The target is a tail assembly chaperone from Streptomycetaceae.

Target sequence: MGYTNPYVLLQFPEVGDDVSVLMRNPQLMPPEALVPEDVPTDEKGEPLNSGDAMQASYKLIASLIVAWKVYEAFGSTDALDVDPDADPAEIFARLEGGTQERIGKVSAENVGRLPAVVLKRIMKEIEGVANPQ

Starting binder: SLSTKERIKIYLGAIFTERNKKLGELIELLEKVRDGKEKVSNEEIIKRAKAVLDLFGSREAQVADLFVEVKLNSDTPKGKDKAVQLLKLFEESQ

Every structure and outcome here is a computer prediction of the interface, not a laboratory measurement.

## R19E

We begin with R19E in the binder, which is predicted to be very harmful. R19 hydrogen-bonds to the target backbone at G112 and L114, whereas the mutant cannot be placed reliably. Glutamate cannot donate such bonds, which likely explains the loss.

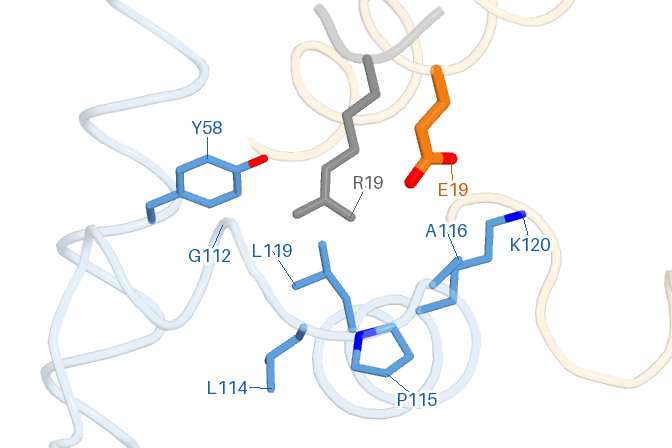
R19E near target G112 and L114, with the old side chain gray, the new one orange and target residues blue. Only one of the repeated predictions is pictured each time, with dashes for its possible hydrogen bonds; a bond that most other predictions lack is treated as absent in the text.

## I15F and F56L

Pairing I15F with F56L gives a large predicted loss. I15 rests against target M54, S57 and Y58, while F56 grazes target A116. The mutant has no dependable pose. Phenylalanine may crowd position 15, but either substitution could be responsible.

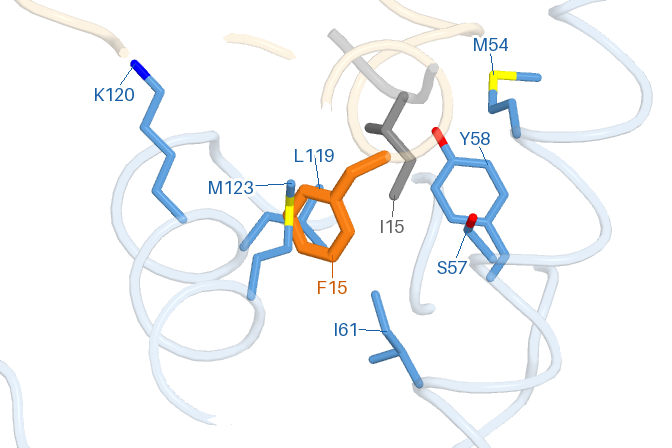
I15F, laid onto the earlier pose, near target M54, S57 and Y58.

## G13L

G13L is computed to be probably unfavorable. Glycine just reaches target M123, and leucine finds no lasting partner. Nearby, binder Y11 loses its hydrogen bond to target G45, so the added bulk may disturb how the first helix sits.

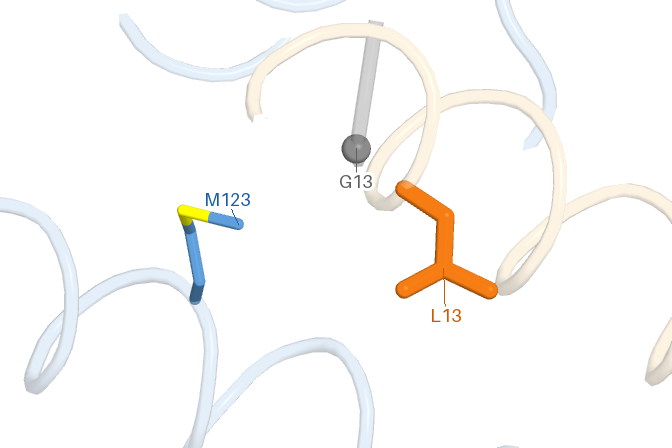
G13L beside target M123.

## F67W

With F67W, predicted binding is stronger. This third-helix position trades target P88 and I91 for F92, whose ring may suit the broader tryptophan. Binder R7 also gains a salt bridge to target D38. This mutant becomes our template, the design we build on.

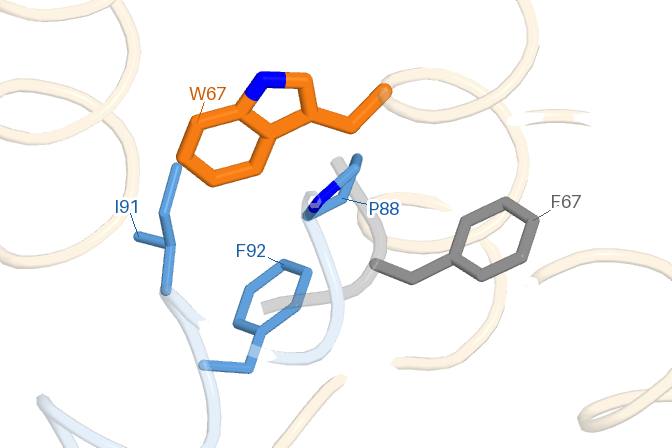
F67W near target P88, I91 and F92, with the old binder laid onto the new pose.

## S58V

S58V is predicted to be harmful. The loop serine brushes target F74, while valine holds no steady contact. Farther off, binder R7 loses its bonds to target P36 and D38, suggesting an effect beyond the loop.

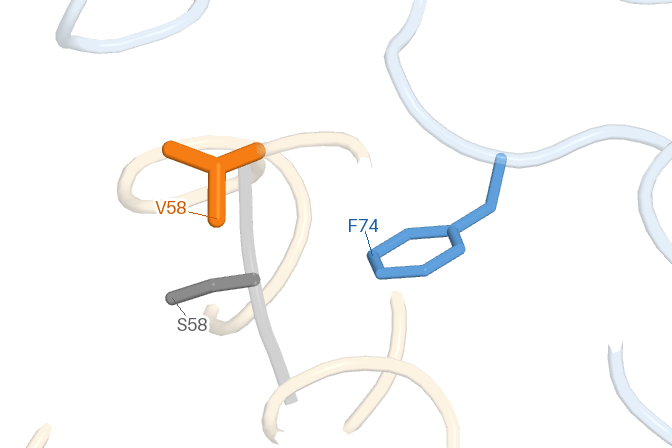
S58V beside target F74.

## L55G

Predicted binding is much weaker with L55G. In the second helix, L55 lies against target R113 and shares a backbone hydrogen bond with target A116. Glycine only skims target G112, and the pose shifts. Lost packing and a more flexible backbone may both contribute.

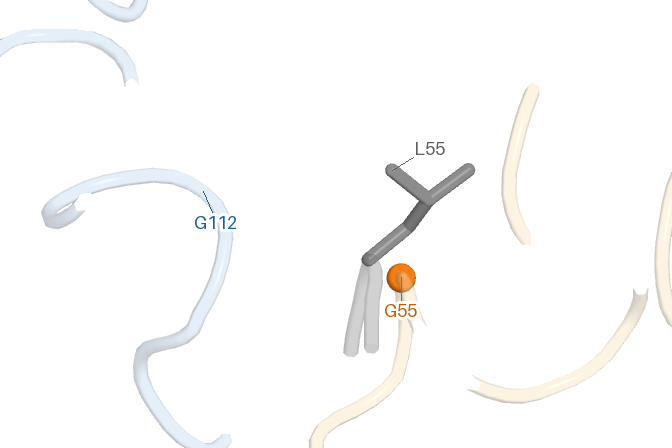
L55G near target G112, with the old binder laid onto the new pose.

## A49V and S58V

Now S58V returns with A49V, and the pair is predicted to be helpful. Position 49, in the second helix, has no steady target contact before or after, and position 58 still brushes target F74. Since S58V alone was unfavorable, A49V appears to make the difference, perhaps through the accompanying shift in pose. Both join F67W in the template.

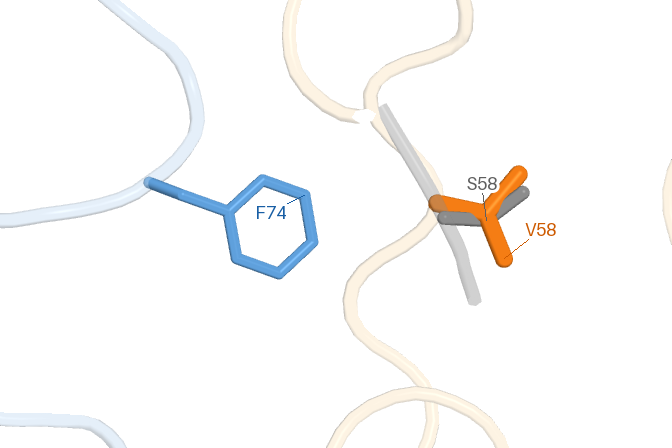
S58V, from the paired mutant, beside target F74.

## R19F and L55F

R19F with L55F is computed to be unfavorable. F55 keeps the backbone bond to target A116 and leans on that residue instead of R113. F19 loses arginine's bonds to target G112 and L114, a plausible cause given R19E, though not isolated here.

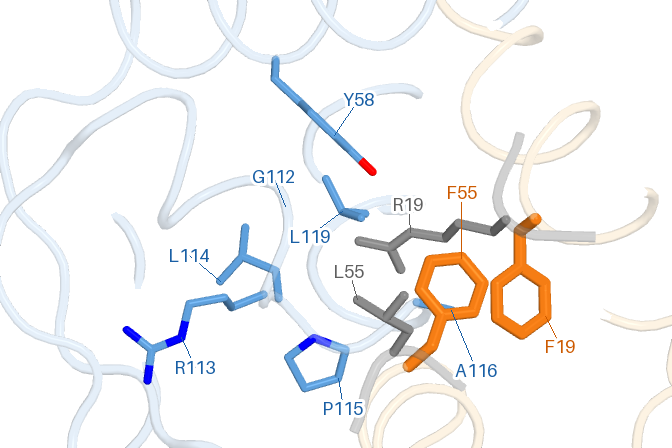
L55F and R19F near target G112, R113, L114 and A116.

## I46V and Q62S

I46V with Q62S brings a large predicted loss. Shortening I46 removes a light touch on target T77, while position 62 has no steady partner either way. Binder K50 loses its hold on target E72 and F74, so the harm may be indirect.

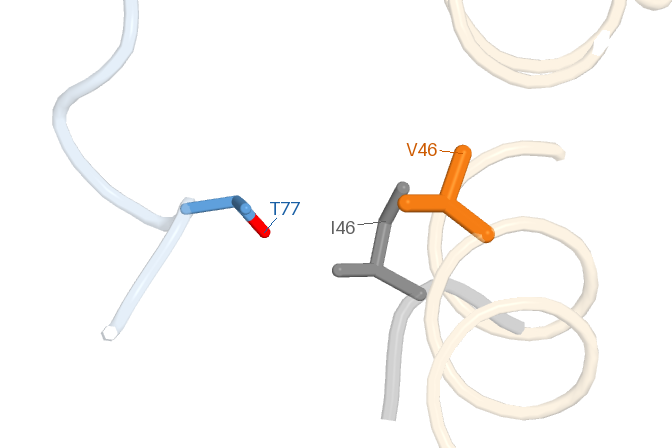
I46V beside target T77.

## L12W and F16V

L12W with F16V weakens predicted binding. L12 sits against target S57, I61, I126 and E127, and F16 against target A116, L119, K120 and M123. Tryptophan leaves the first patch for much of the second, and valine loses contact. One large ring apparently cannot replace both original side chains.

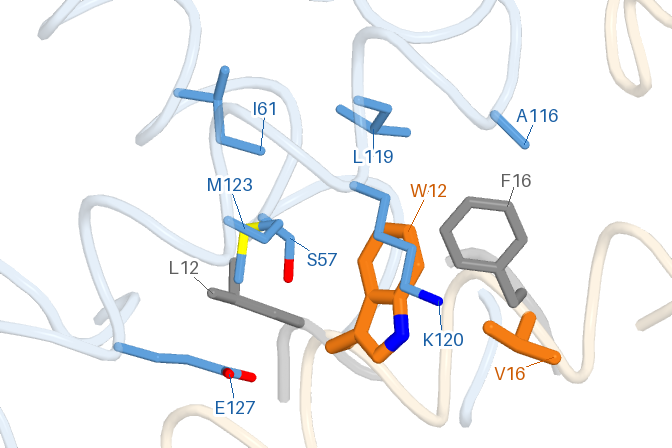
L12W and F16V near target S57, I61, L119 and M123.

## E60D and Q62S

Combining E60D and Q62S is predicted to be harmful. Neither position engages the target steadily, before or after, so the contacts leave this unexplained.

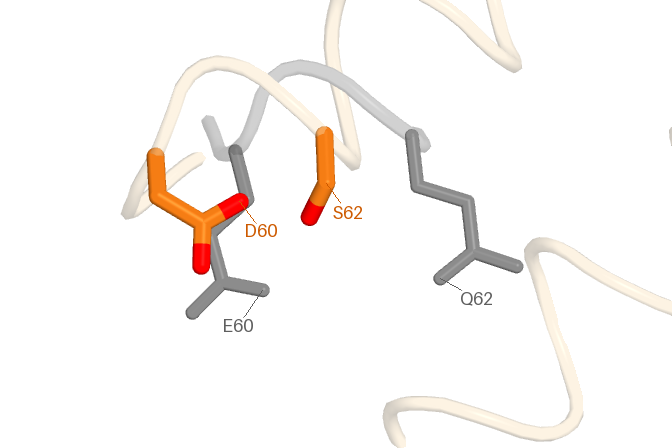
E60D and Q62S, with no target residue close enough to draw.

## K47E and E60D

K47E with E60D yields a predicted loss. Position 47 still has no steady partner, and D60 now grazes target F92. Binder K50 loses its salt bridge to target E72. Perhaps the new negative charge at 47 competes for that lysine, but we cannot separate the substitutions.

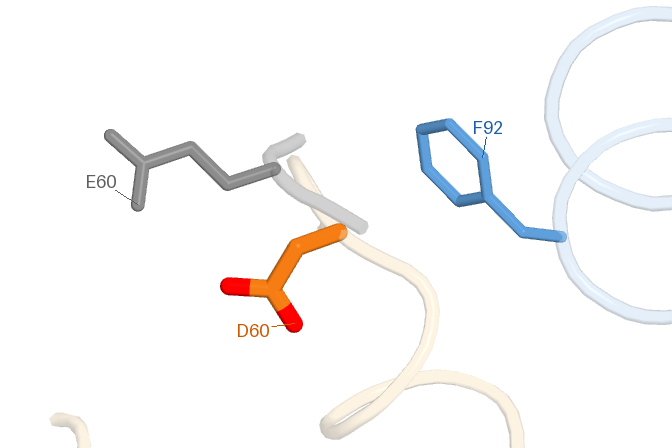
E60D beside target F92.

## A14S and V58N

A14S with V58N is computed to be strongly unfavorable. Serine keeps alanine's contacts with target S50 and A53 and adds a hydrogen bond to the target backbone at M54. N58, like valine, skims target F74. Binder Y11, however, loses target V35 and G45, so a new bond need not mean a better interface.

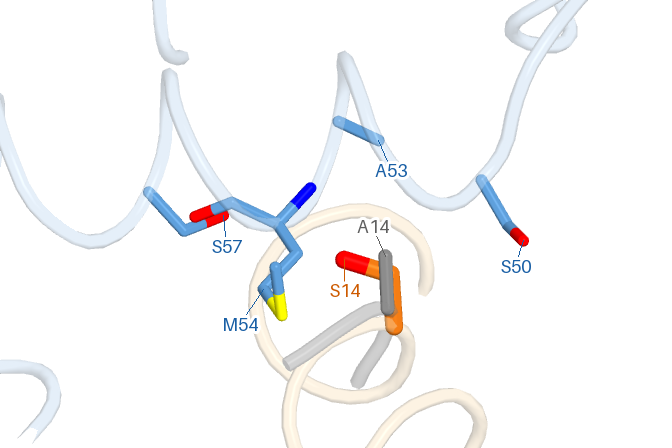
A14S near target S50, A53, M54 and S57.

## L12P and F16Y

Predicted binding is far weaker with L12P and F16Y. P12 loses the backbone bond to target S57 and the packing with I61 and I126. Y16 retains target K120 and M123 but loses A116 and L119. Proline may distort the helix, and tyrosine's hydroxyl may fit this greasy patch poorly.

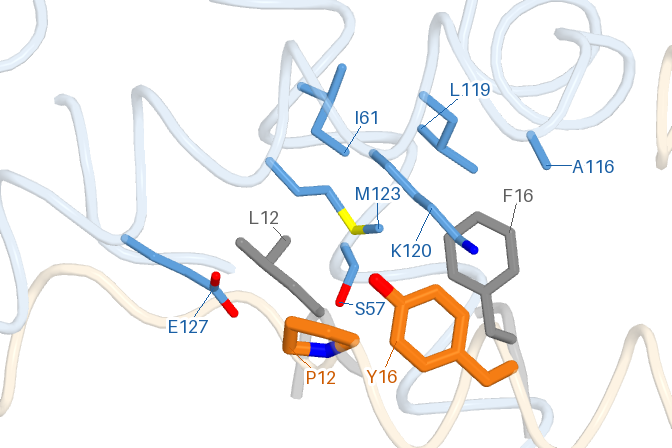
L12P and F16Y near target S57, I61, K120 and M123.

## L66K

L66K is predicted to be very harmful. In the template, L66 has no steady target contact. Lysine reaches target L80, but the pose shifts and binder K50 loses its bonds to target E72 and F74. The leucine may help hold the binder's helices in place.

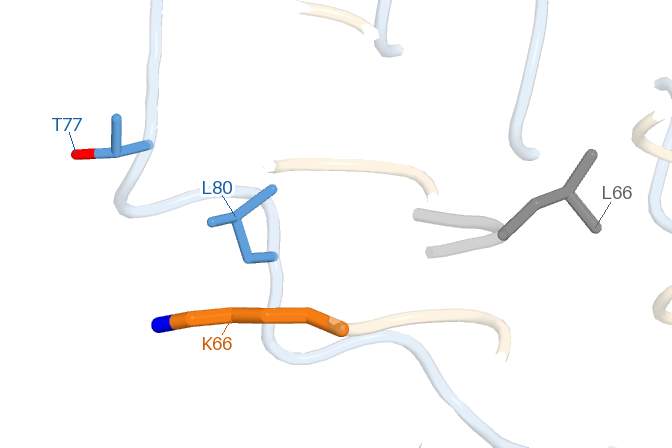
L66K near target T77 and L80, with the old binder laid onto the new pose.

## R7W and V63W

R7W with V63W produces a large predicted loss. R7 lightly touches target V35, K44 and G45, and V63 rests on target F74. The mutant cannot be positioned with confidence, possibly because one or both tryptophans are too bulky.

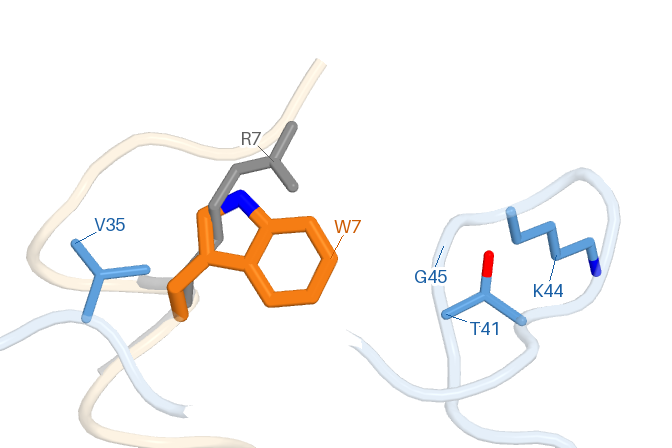
R7W near target V35, T41, K44 and G45.

## Q62S

Q62S alone is computed to be strongly unfavorable. Neither side chain contacts the target steadily, yet binder K50 loses its salt bridge to target E72, and both it and binder D54 lose hydrogen bonds to target F74. Glutamine may support this region from within, which could also explain the earlier mutants containing Q62S.

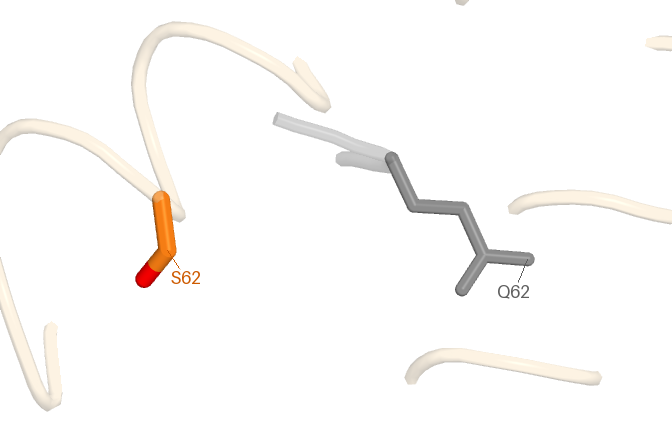
Q62S, with the old binder laid onto the new pose and no target residue close enough to draw.

## K22E

K22E makes predicted binding weaker. This first-helix position has no steady target partner with either charge. Binder K50 loses contact with target F74, but the link is unclear.

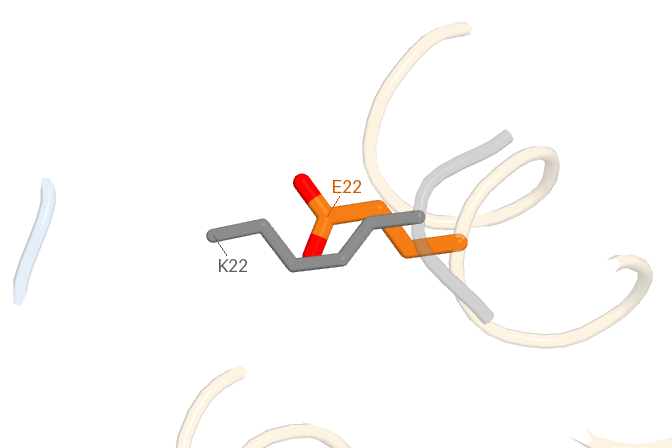
K22E, with no target residue close enough to draw.

## G13M and K50F

G13M with K50F is predicted to be very harmful. M13 loses glycine's faint contact with target M123. F50 meets target T77 and L80, giving up lysine's salt bridge to target E72 and hydrogen bond to F74. As with G13L, binder Y11 loses its bond to target G45, so both substitutions may contribute.

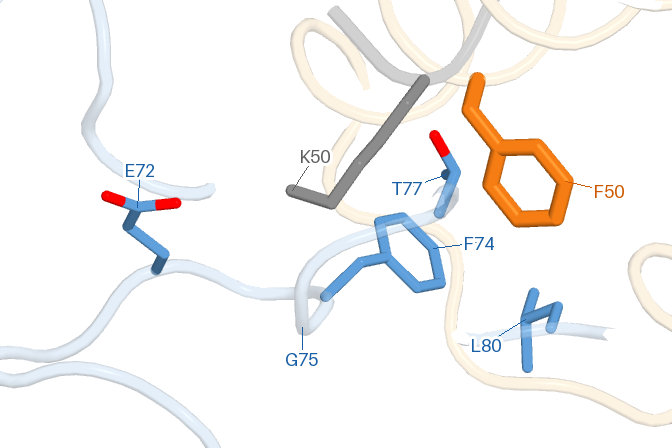
K50F near target E72, F74, T77 and L80.

## What this target wants

The best design carries A49V, S58V and F67W, and is computed to be far more favorable than the start, with a confidently predicted interface.

Final binder: SLSTKERIKIYLGAIFTERNKKLGELIELLEKVRDGKEKVSNEEIIKRVKAVLDLFGVREAQVADLWVEVKLNSDTPKGKDKAVQLLKLFEESQ

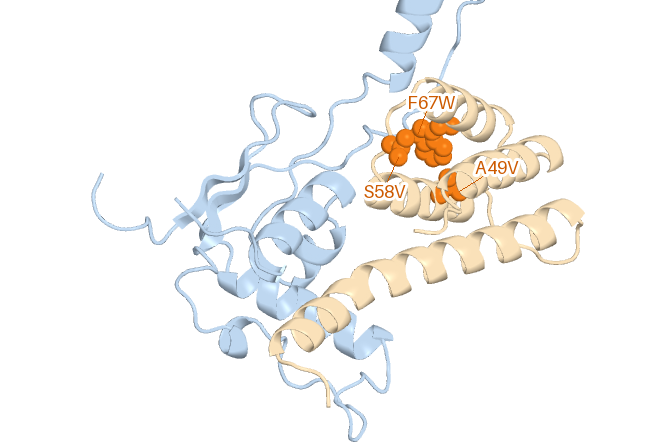
The final complex, with the target pale blue, the binder pale orange and side chains that differ from the start as orange spheres.

The predictions favor a first helix with a hydrophobic face: binder Y11 against target V35, P36, V39 and P47, and binder L12, I15 and F16 across the surface containing target M54, I61, L119 and M123. They favor keeping binder G13 and A14 small, with E18 hydrogen-bonding to target S50 and G51, and a donor such as R19 reaching the target backbone at G112 and L114.

In the second helix, the modelled interface relies on a positive K50 facing target E72 and F74, and on a hydrophobic L55 by target R113. Binder L53, R59, V63 and W67 gather around target F74, with W67 now touching target F74 and T77 rather than F92. Valine at binder position 58 is favored only alongside V49.

The predictions argue against charge reversals at binder R19 or K22, and suggest avoiding proline or extra bulk on the first helix's contact face. They also favor keeping binder Q62 and L66, which appear to matter even without steady contact with the target.